The surface covered by the binder was mostly a stretch of β-strands on a DUF5675 domain-containing protein from Bacteroidales, where exposed hydrophobic side chains lay among polar and charged ones. A 65-residue minibinder rested two helices against it.

Target sequence: MRLTLVRTYRQGGYTSGVLFAGEEMMAHTLEPPWRNLRMERKVKGQTAIPEGIYRVVLAPSTRFGRKMPRLLDVPGFKAILMHWGNTVADTQGCILVGRRDKNGTLRASRRTFEKLYQRLRQAEEAEDSVRLIVQ

Starting binder sequence: MSIEEKEKELEELREEIREAAIEFEEMLEDEDADPREIKEVFKLIKAVDNEIFNLMIEIAELRAQ

Structure prediction before any mutation:
Amino acid sequence: MRLTLVRTYRQGGYTSGVLFAGEEMMAHTLEPPWRNLRMERKVKGQTAIPEGIYRVVLAPSTRFGRKMPRLLDVPGFKAILMHWGNTVADTQGCILVGRRDKNGTLRASRRTFEKLYQRLRQAEEAEDSVRLIVQ
Amino acid sequence: MSIEEKEKELEELREEIREAAIEFEEMLEDEDADPREIKEVFKLIKAVDNEIFNLMIEIAELRAQ
Repeated sequence: MRLTLVRTYRQGGYTSGVLFAGEEMMAHTLEPPWRNLRMERKVKGQTAIPEGIYRVVLAPSTRFGRKMPRLLDVPGFKAILMHWGNTVADTQGCILVGRRDKNGTLRASRRTFEKLYQRLRQAEEAEDSVRLIVQ
Repeated sequence: MSIEEKEKELEELREEIREAAIEFEEMLEDEDADPREIKEVFKLIKAVDNEIFNLMIEIAELRAQ
């Protein structure tokens, strides 16, 4: 299974994008500010993860008390999840999913997350490895 | 092609897919947008995504040598 995150805005105090799952637009996304990590150091809790290909697994999260989508081997970051949230204040590096409400905010984020989660569960049950391409 | 040339092509493809995704989002919000044109932009996004994926794999394979 392949997910693709295309970051459509990254010049300000947040990063927003579109998440595609195969032939479907799955969600809008929200992340911390984008930085060119080849040219500058990350700012803890205020930096979007680098562009790349990441494996995604469903792993237990003590923060959420359930299995959550977790990105593996993100350079310079730990415990990067995909989860629900409404504003950039709800993330320190994780990818928030939802429907774009206004610039820099999401709505319907829990419903959108659960839809994504079910697709990820189906892939796990089919032993179909999940990759996220971050653009 | 060298790894450096492949990385330049990768950045060009990233700009292309970002522009296409921005257009796609604008069309989804436009009540007058033709659904057939929306579908064509989505096909472009998918085509560029496949090129990016293949190129990233090629770069990773060359770096592992």

Every structure and every effect on binding described here was a computational judgement of a modelled interface, with nothing measured. Each round applied mutations to the best design so far, called the reference, and compared the result with it.

Round 1 made p.Ala21Val in the binder's first helix, following which the target was predicted to be bound better than by the starting design. Alanine had touched only target Val6. Valine kept that contact and also reached target Thr8, Val18 and Phe20, so its branched side chain probably filled a largely hydrophobic space that a methyl group had left open. The binder lost a salt bridge from Arg18 to target Glu51 and a hydrogen bond from Glu25 to target Thr8, yet the variant became the reference.

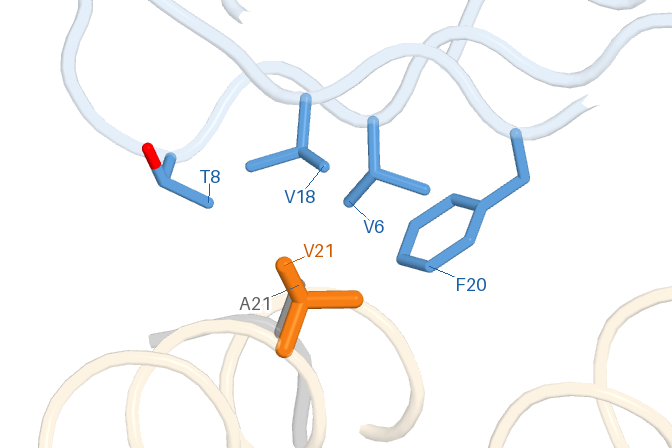
The p.Ala21Val site, with the old side chain in gray, the new one in orange, and target Val6, Thr8, Val18 and Phe20 in blue. These views use one predicted model apiece and draw its polar contacts as dashes; the text follows the consensus of the predictions, so the two can differ.

In round 2, introducing p.Phe53Glu in the second helix raised predicted binding. Phenylalanine had lain against target Arg2, Ile53 and Ile133. Glutamate gave up target Ile53 but stayed against the others, and formed salt bridges with target Arg2 and Arg131. Binder Asp49 also gained a backbone hydrogen bond with target Arg2. A site flanked by arginines apparently suited a carboxylate better than an aromatic ring, and the mutation was carried forward.

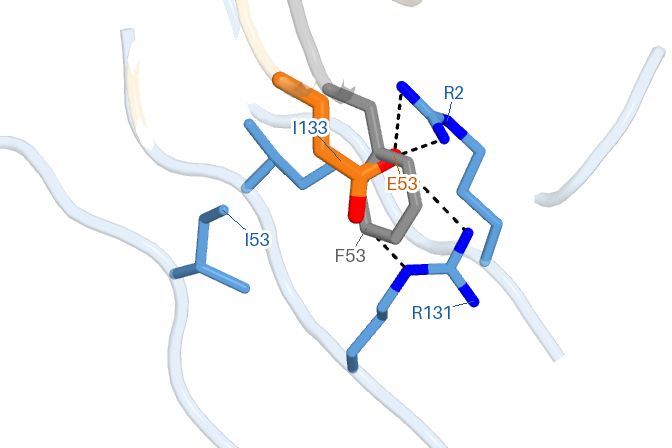
The p.Phe53Glu site with target Arg2, Ile53, Arg131 and Ile133.

Round 3 tested p.Asn50Asp in the second helix, an affinity-neutral change in the modelled complex. A hydrogen bond to target Arg2 became a salt bridge, but that arginine lost its backbone hydrogen bond with binder Asp49 and its packing with binder Glu53. Gain and losses may have cancelled, and the reference was unchanged.

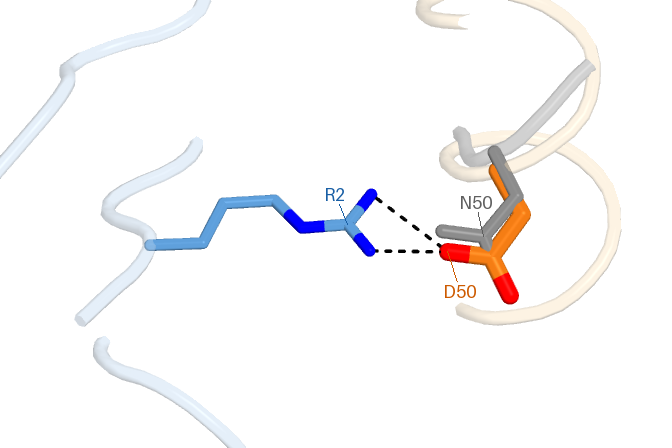
The p.Asn50Asp site with target Arg2.

Round 4 combined p.Arg14Phe, p.Phe24Leu, p.Asp49Leu and p.Glu53Lys, which, judged against the reference, conferred greatly diminished predicted binding. The variant could not be placed reliably on the target, so only the old contacts offered clues. Binder Asp49 and Glu53 had both paired with target Arg2, and Glu53 with target Arg131 too. Removing one negative charge and reversing the other plausibly spoiled that match, although no mutation could be blamed alone.

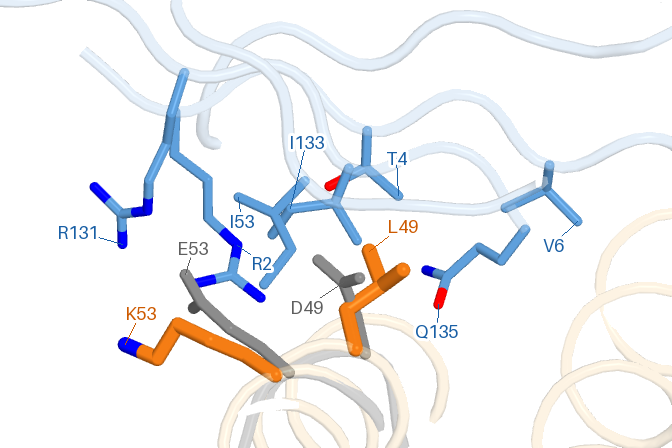
The p.Asp49Leu and p.Glu53Lys sites, laid onto the earlier design's pose, with target Arg2, Thr4, Arg131 and Gln135.

With p.Arg14Leu, p.Ile17Leu, p.Phe42Tyr and p.Glu53Lys in round 5, predicted binding went down sharply. Again no dependable arrangement emerged. Binder Asp49 was retained this time, but lysine at position 53 would still have faced target Arg2 and Arg131. Repulsion was a reasonable suspect, though the accompanying mutations could also have disturbed packing, including that against target Val6 and Phe20.

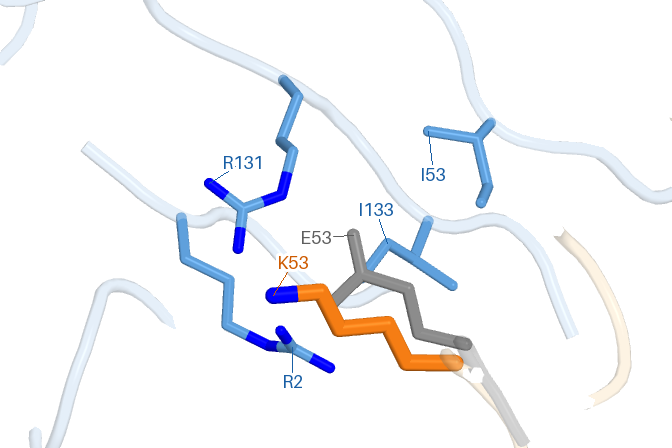
The p.Glu53Lys site, laid onto the earlier design's pose, with target Arg2, Ile53, Arg131 and Ile133.

Following p.Ile22Tyr and p.Glu25Asn in round 6, both in the first helix, the target was expected to be bound worse than by the reference. Tyrosine only grazed target Thr8, against which isoleucine had rested. Asparagine preserved glutamate's hydrogen bond to target His28 but lost the packing with target Val18 and the salt bridge to target Arg100. Binder Glu26 and Glu29 took up that arginine, and binder Arg18 reached target Val6, apparently without making up for the lost packing.

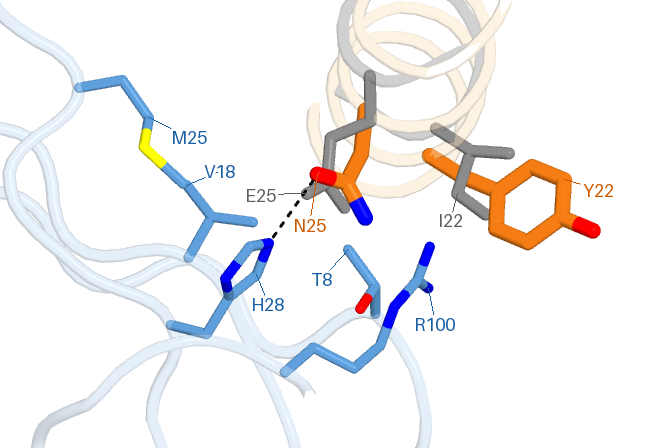
The p.Glu25Asn and p.Ile22Tyr sites with target Thr8, Val18, His28 and Arg100.

Introducing p.Phe24Trp and p.Glu25Tyr in round 7 lowered predicted binding. Tryptophan settled against target Phe20 and Met25, which phenylalanine had merely brushed. Tyrosine kept the hydrogen bond to target His28 and leaned on it and on target Arg100, whose salt bridge passed to binder Glu29. As in round 6, position 25 lost touch with target Val18, a possible cause that the paired mutations could not establish.

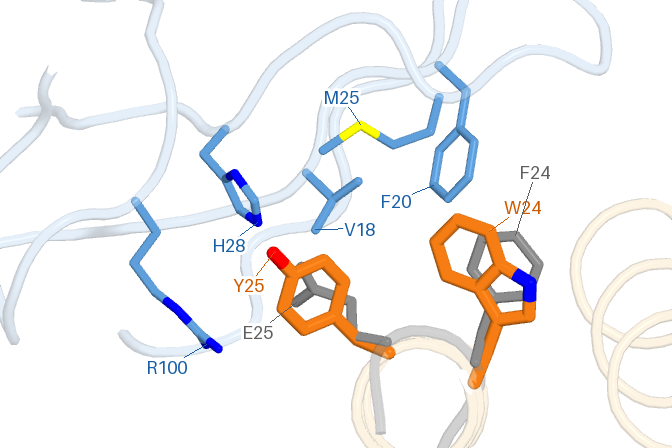
The p.Glu25Tyr and p.Phe24Trp sites with target Val18, Phe20, Met25, His28 and Arg100.

Round 8 made p.Lys46Arg in the second helix, computed to be an affinity-neutral change. Lysine had scarcely reached target Glu23, whereas arginine formed a salt bridge with it. Elsewhere, binder Arg18 stopped packing against target Arg7. Surface ion pairs often yield little because both charges are already well solvated, which may have applied here. The mutation was not kept.

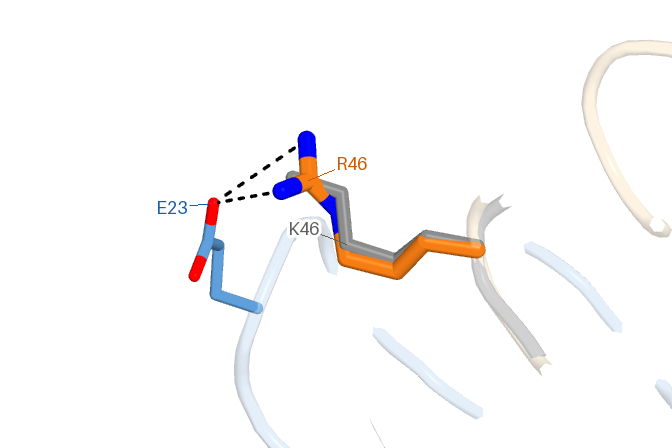
The p.Lys46Arg site with target Glu23.

Judged against the reference, round 9's p.Arg18Asn, p.Phe24Trp, p.Phe42Tyr and p.Lys46Arg conferred diminished predicted binding. Tryptophan again lay against target Phe20 and Met25, and tyrosine added hydrogen bonds to the backbone of target Glu23 and Glu24. Binder Arg46 paired with target Glu23 and bonded to the backbone of target Gly22, but came close to the positive charge of target Arg2. Meanwhile, the short Asn18 lost the binder's hydrogen bond to the backbone of target Arg7 and only skimmed that strand. These costs may have outweighed the added contacts.

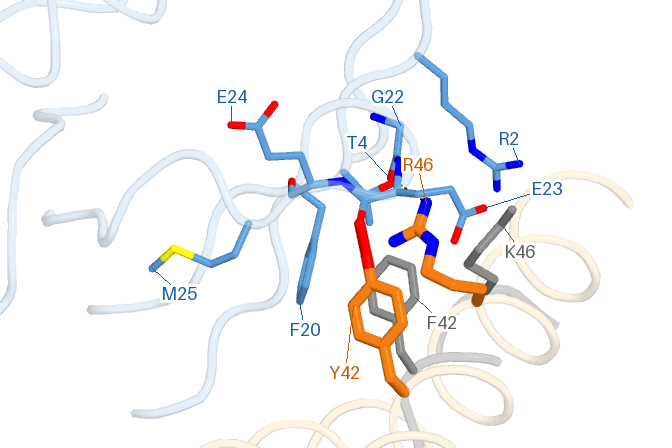
The p.Phe42Tyr and p.Lys46Arg sites with target Arg2, Phe20, Gly22, Glu23 and Glu24.

Round 10 brought p.Ile17Phe, p.Phe42Trp, p.Asp49Ile and p.Glu53Arg, and predicted binding fell steeply. The complex had no trustworthy geometry. As in round 4, the acids that had paired with target Arg2 were gone and position 53 was positive, though the larger rings might also have crowded target Val6 and Phe20. The reference remained the design from round 2.

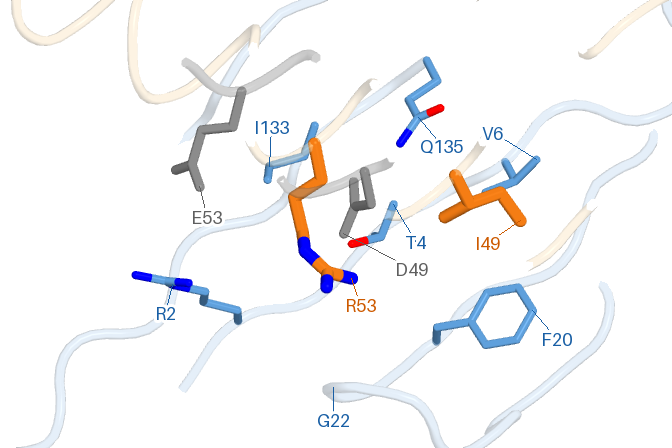
The p.Glu53Arg and p.Asp49Ile sites with target Arg2, Thr4, Ile133 and Gln135.

Following p.Lys46Met, p.Asp49Ser, p.Asn50Asp and p.Ile52Thr in round 11, all in the second helix, the target was predicted to be bound better than by the reference. Methionine packed against target Phe20 and Glu23, where lysine had made little contact. Serine gave up aspartate's links to target Arg2 and Thr4 but kept a hydrogen bond to target Gln135, and threonine added its own while still resting against that glutamine. Binder Asp50 now supplied a salt bridge to target Arg2, although binder Glu53 no longer packed against it.

All four mutations were carried forward, with the credit shared. Since p.Asn50Asp had been neutral alone, it may have become useful once position 49 lost its charge, or the gain may have come from its companions.

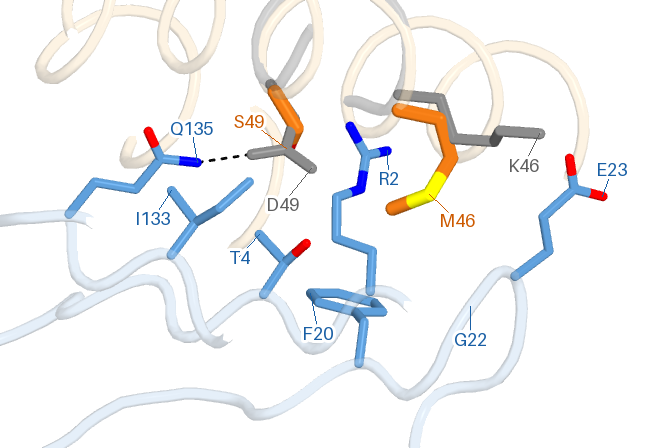
The p.Asp49Ser and p.Lys46Met sites with target Arg2, Thr4, Phe20, Glu23 and Gln135.

Introducing p.Arg18Glu, p.Glu25Tyr, p.Leu28Phe and p.Ser49Asp in round 12 greatly lowered predicted binding. With no reliable placement, the new contacts were unknown. In the reference, binder Arg18 had engaged target Arg7, binder Glu25 had met target Val18, His28 and Arg100, and binder Leu28 had grazed target Met25. Altering so much of the first helix could explain the drop, but the contribution of replacing binder Ser49, a partner of target Gln135, was not separable.

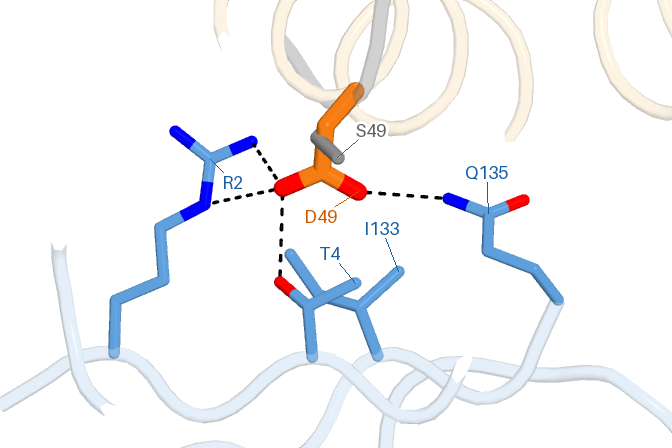
The p.Ser49Asp site with target Arg2, Thr4, Ile133 and Gln135.

Round 13 paired p.Arg14Lys with p.Val21Arg, predicted to be a strongly affinity-reducing change. No convincing complex was obtained. Lysine preserved the charge of binder Arg14, which had lain against target Glu51 and Gln135. Suspicion therefore fell mainly on position 21, where a long, charged arginine would probably fit poorly into the space valine had occupied among target Val6, Thr8, Val18 and Phe20.

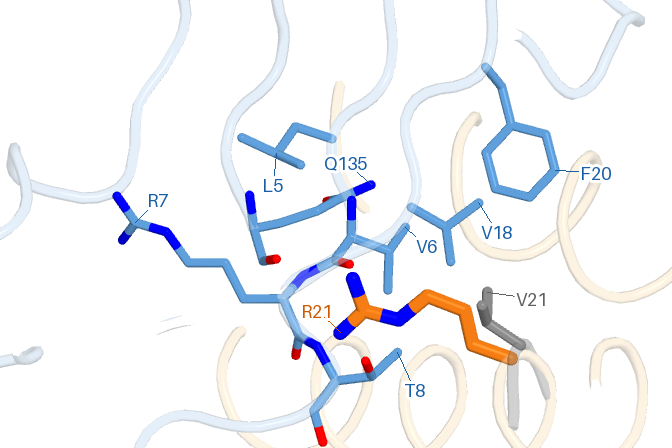
The p.Val21Arg site, laid onto the earlier design's pose, with target Val6, Thr8, Val18 and Phe20.

In round 14, p.Glu12Arg, p.Arg14Gln, p.Phe24Tyr and p.Ser49Asp conferred no appreciable change in predicted binding against the reference, and were not kept. Position 12 had no lasting target contact either way. Glutamine retained target Gln135 but not Glu51, and tyrosine lay against target Met25 as phenylalanine had. Aspartate recovered its links to target Arg2 and Thr4, while binder Ile17 and Met56 reached target Gln135 and Ile133, respectively. Tolerance of p.Ser49Asp here suggested that it had not, by itself, caused the drop in round 12.

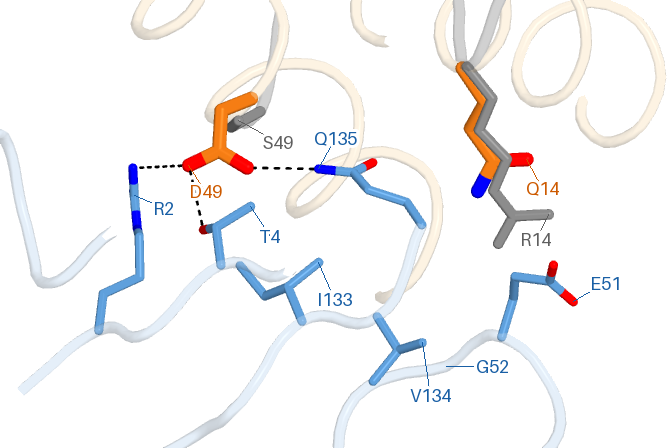
The p.Ser49Asp and p.Arg14Gln sites with target Arg2, Thr4, Glu51 and Gln135.

With p.Glu25Leu and p.Ile57Val in round 15, predicted binding stayed about level, and the reference stood. Leucine lost glutamate's polar bonds but packed against target Val18, Met25 and His28, while binder Glu29 paired with target Arg100. The shorter valine, in the second helix, kept only a faint contact with target Ile53. Unlike asparagine and tyrosine, leucine had preserved contact with target Val18, hinting that packing mattered more than charge at position 25.

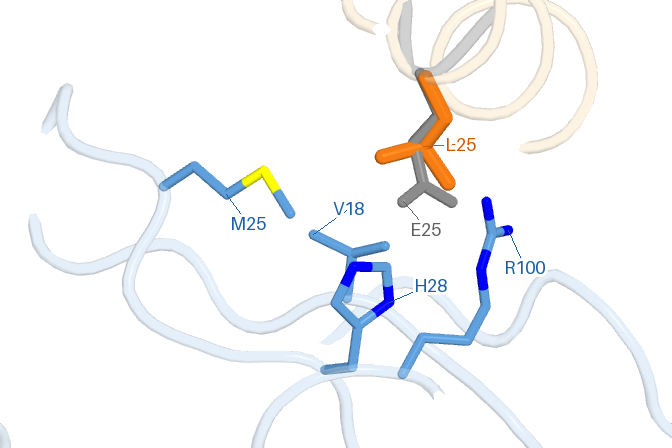
The p.Glu25Leu site with target Val18, Met25, His28 and Arg100.

Following p.Arg14Asn in round 16, the target was expected to be bound about as well as by the reference. Arginine's packing against target Glu51 and Gln135 gave way to a hydrogen bond with the latter, and binder Ile17 and Met56 again reached target Gln135 and Ile133. This first-helix position thus seemed not to need a positive charge, though the mutation was not adopted.

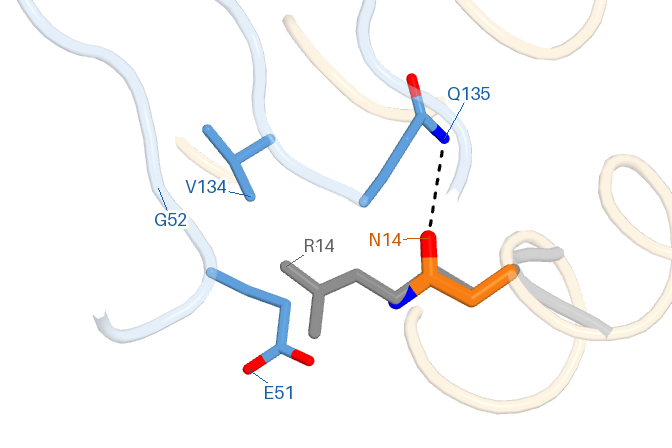
The p.Arg14Asn site with target Glu51, Gly52, Val134 and Gln135.

Introducing p.Arg14Ile and p.Met56Phe in round 17 raised predicted binding, and both entered the reference. In the second helix, methionine had covered target Gly52 and Ile53, while phenylalanine extended to target Glu51, Ile133 and Gln135 as well. Isoleucine kept only target Gln135, against which binder Ile17 now packed and binder Thr52 no longer did. The broad, rigid ring was the likelier source of the gain, but it was never tested alone.

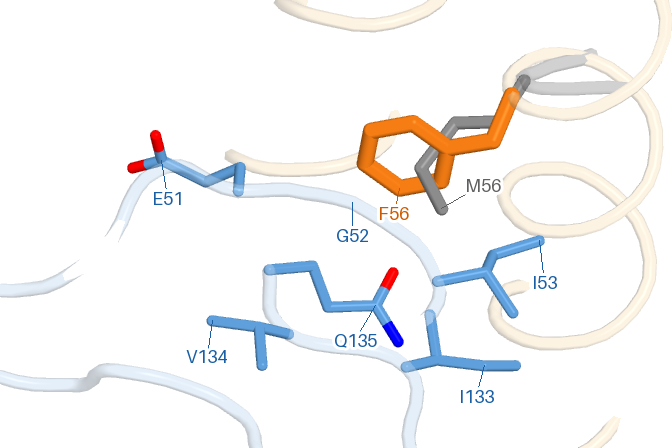
The p.Met56Phe site with target Glu51, Gly52, Ile53, Ile133 and Gln135.

Round 18 made p.Phe24Tyr in the first helix, an affinity-neutral change in the modelled complex. Phenylalanine had rested on target Phe20, whereas tyrosine made only glancing contact with target Phe20 and Met25. Its hydroxyl found no hydrogen-bonding partner on the target, and the mutation was left out.

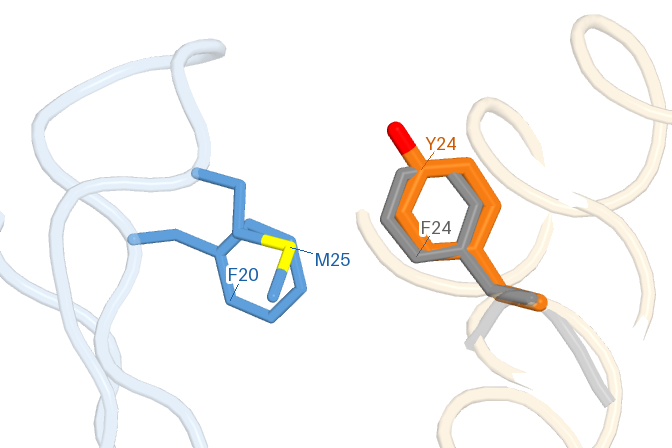
The p.Phe24Tyr site with target Phe20 and Met25.

The best design overall was that of round 17, which had a confidently modelled interface and was predicted to bind far better than the start. It carried p.Arg14Ile, p.Ala21Val, p.Lys46Met, p.Asp49Ser, p.Asn50Asp, p.Ile52Thr, p.Phe53Glu and p.Met56Phe.

Final binder sequence: MSIEEKEKELEELIEEIREAVIEFEEMLEDEDADPREIKEVFKLIMAVSDETENLFIEIAELRAQ

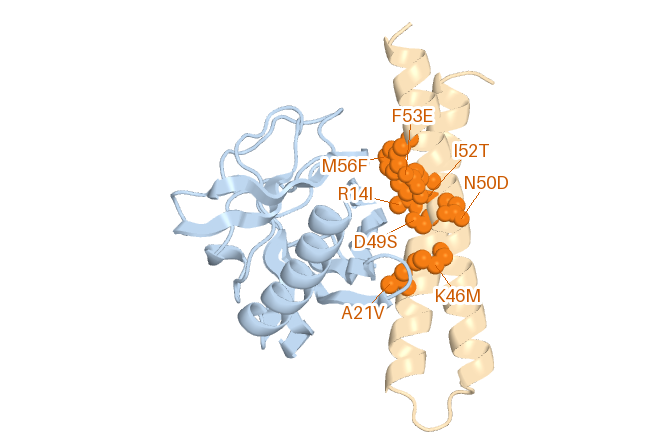
The whole final complex, with the target in pale blue, the binder in pale orange and the side chains that differ from the start as orange spheres.

Taken together, the predictions favored a compact hydrophobic side chain, valine, at binder position 21 to meet target Val6, Thr8, Val18 and Phe20, and glutamate at position 53 to meet target Arg2 and Arg131. Each preference was supported by a single mutation. Around the valine, binder Ile17, Ile22, Phe24, Phe42, Ile45 and Met46 extended the nonpolar cover. With less certainty, because they arrived in combinations, the predictions favored that methionine, an aromatic ring at position 56 over target Gly52, Ile53 and Ile133, aspartate at position 50 for target Arg2, and small hydroxyl-bearing residues at positions 49 and 52 for target Gln135. Position 25 fared best with glutamate or leucine, both of which reached target Val18, while position 14 accepted several side chains and position 24 took phenylalanine or tyrosine.

The predictions disfavored combinations that put a positive charge at binder position 53, arginine at position 21, tryptophan at position 24, or asparagine or tyrosine at position 25, as well as those that replaced binder Arg18 and its bond to the target backbone. Extra polar bonds to the loop around target Glu23 brought no predicted gain in the variants that made them.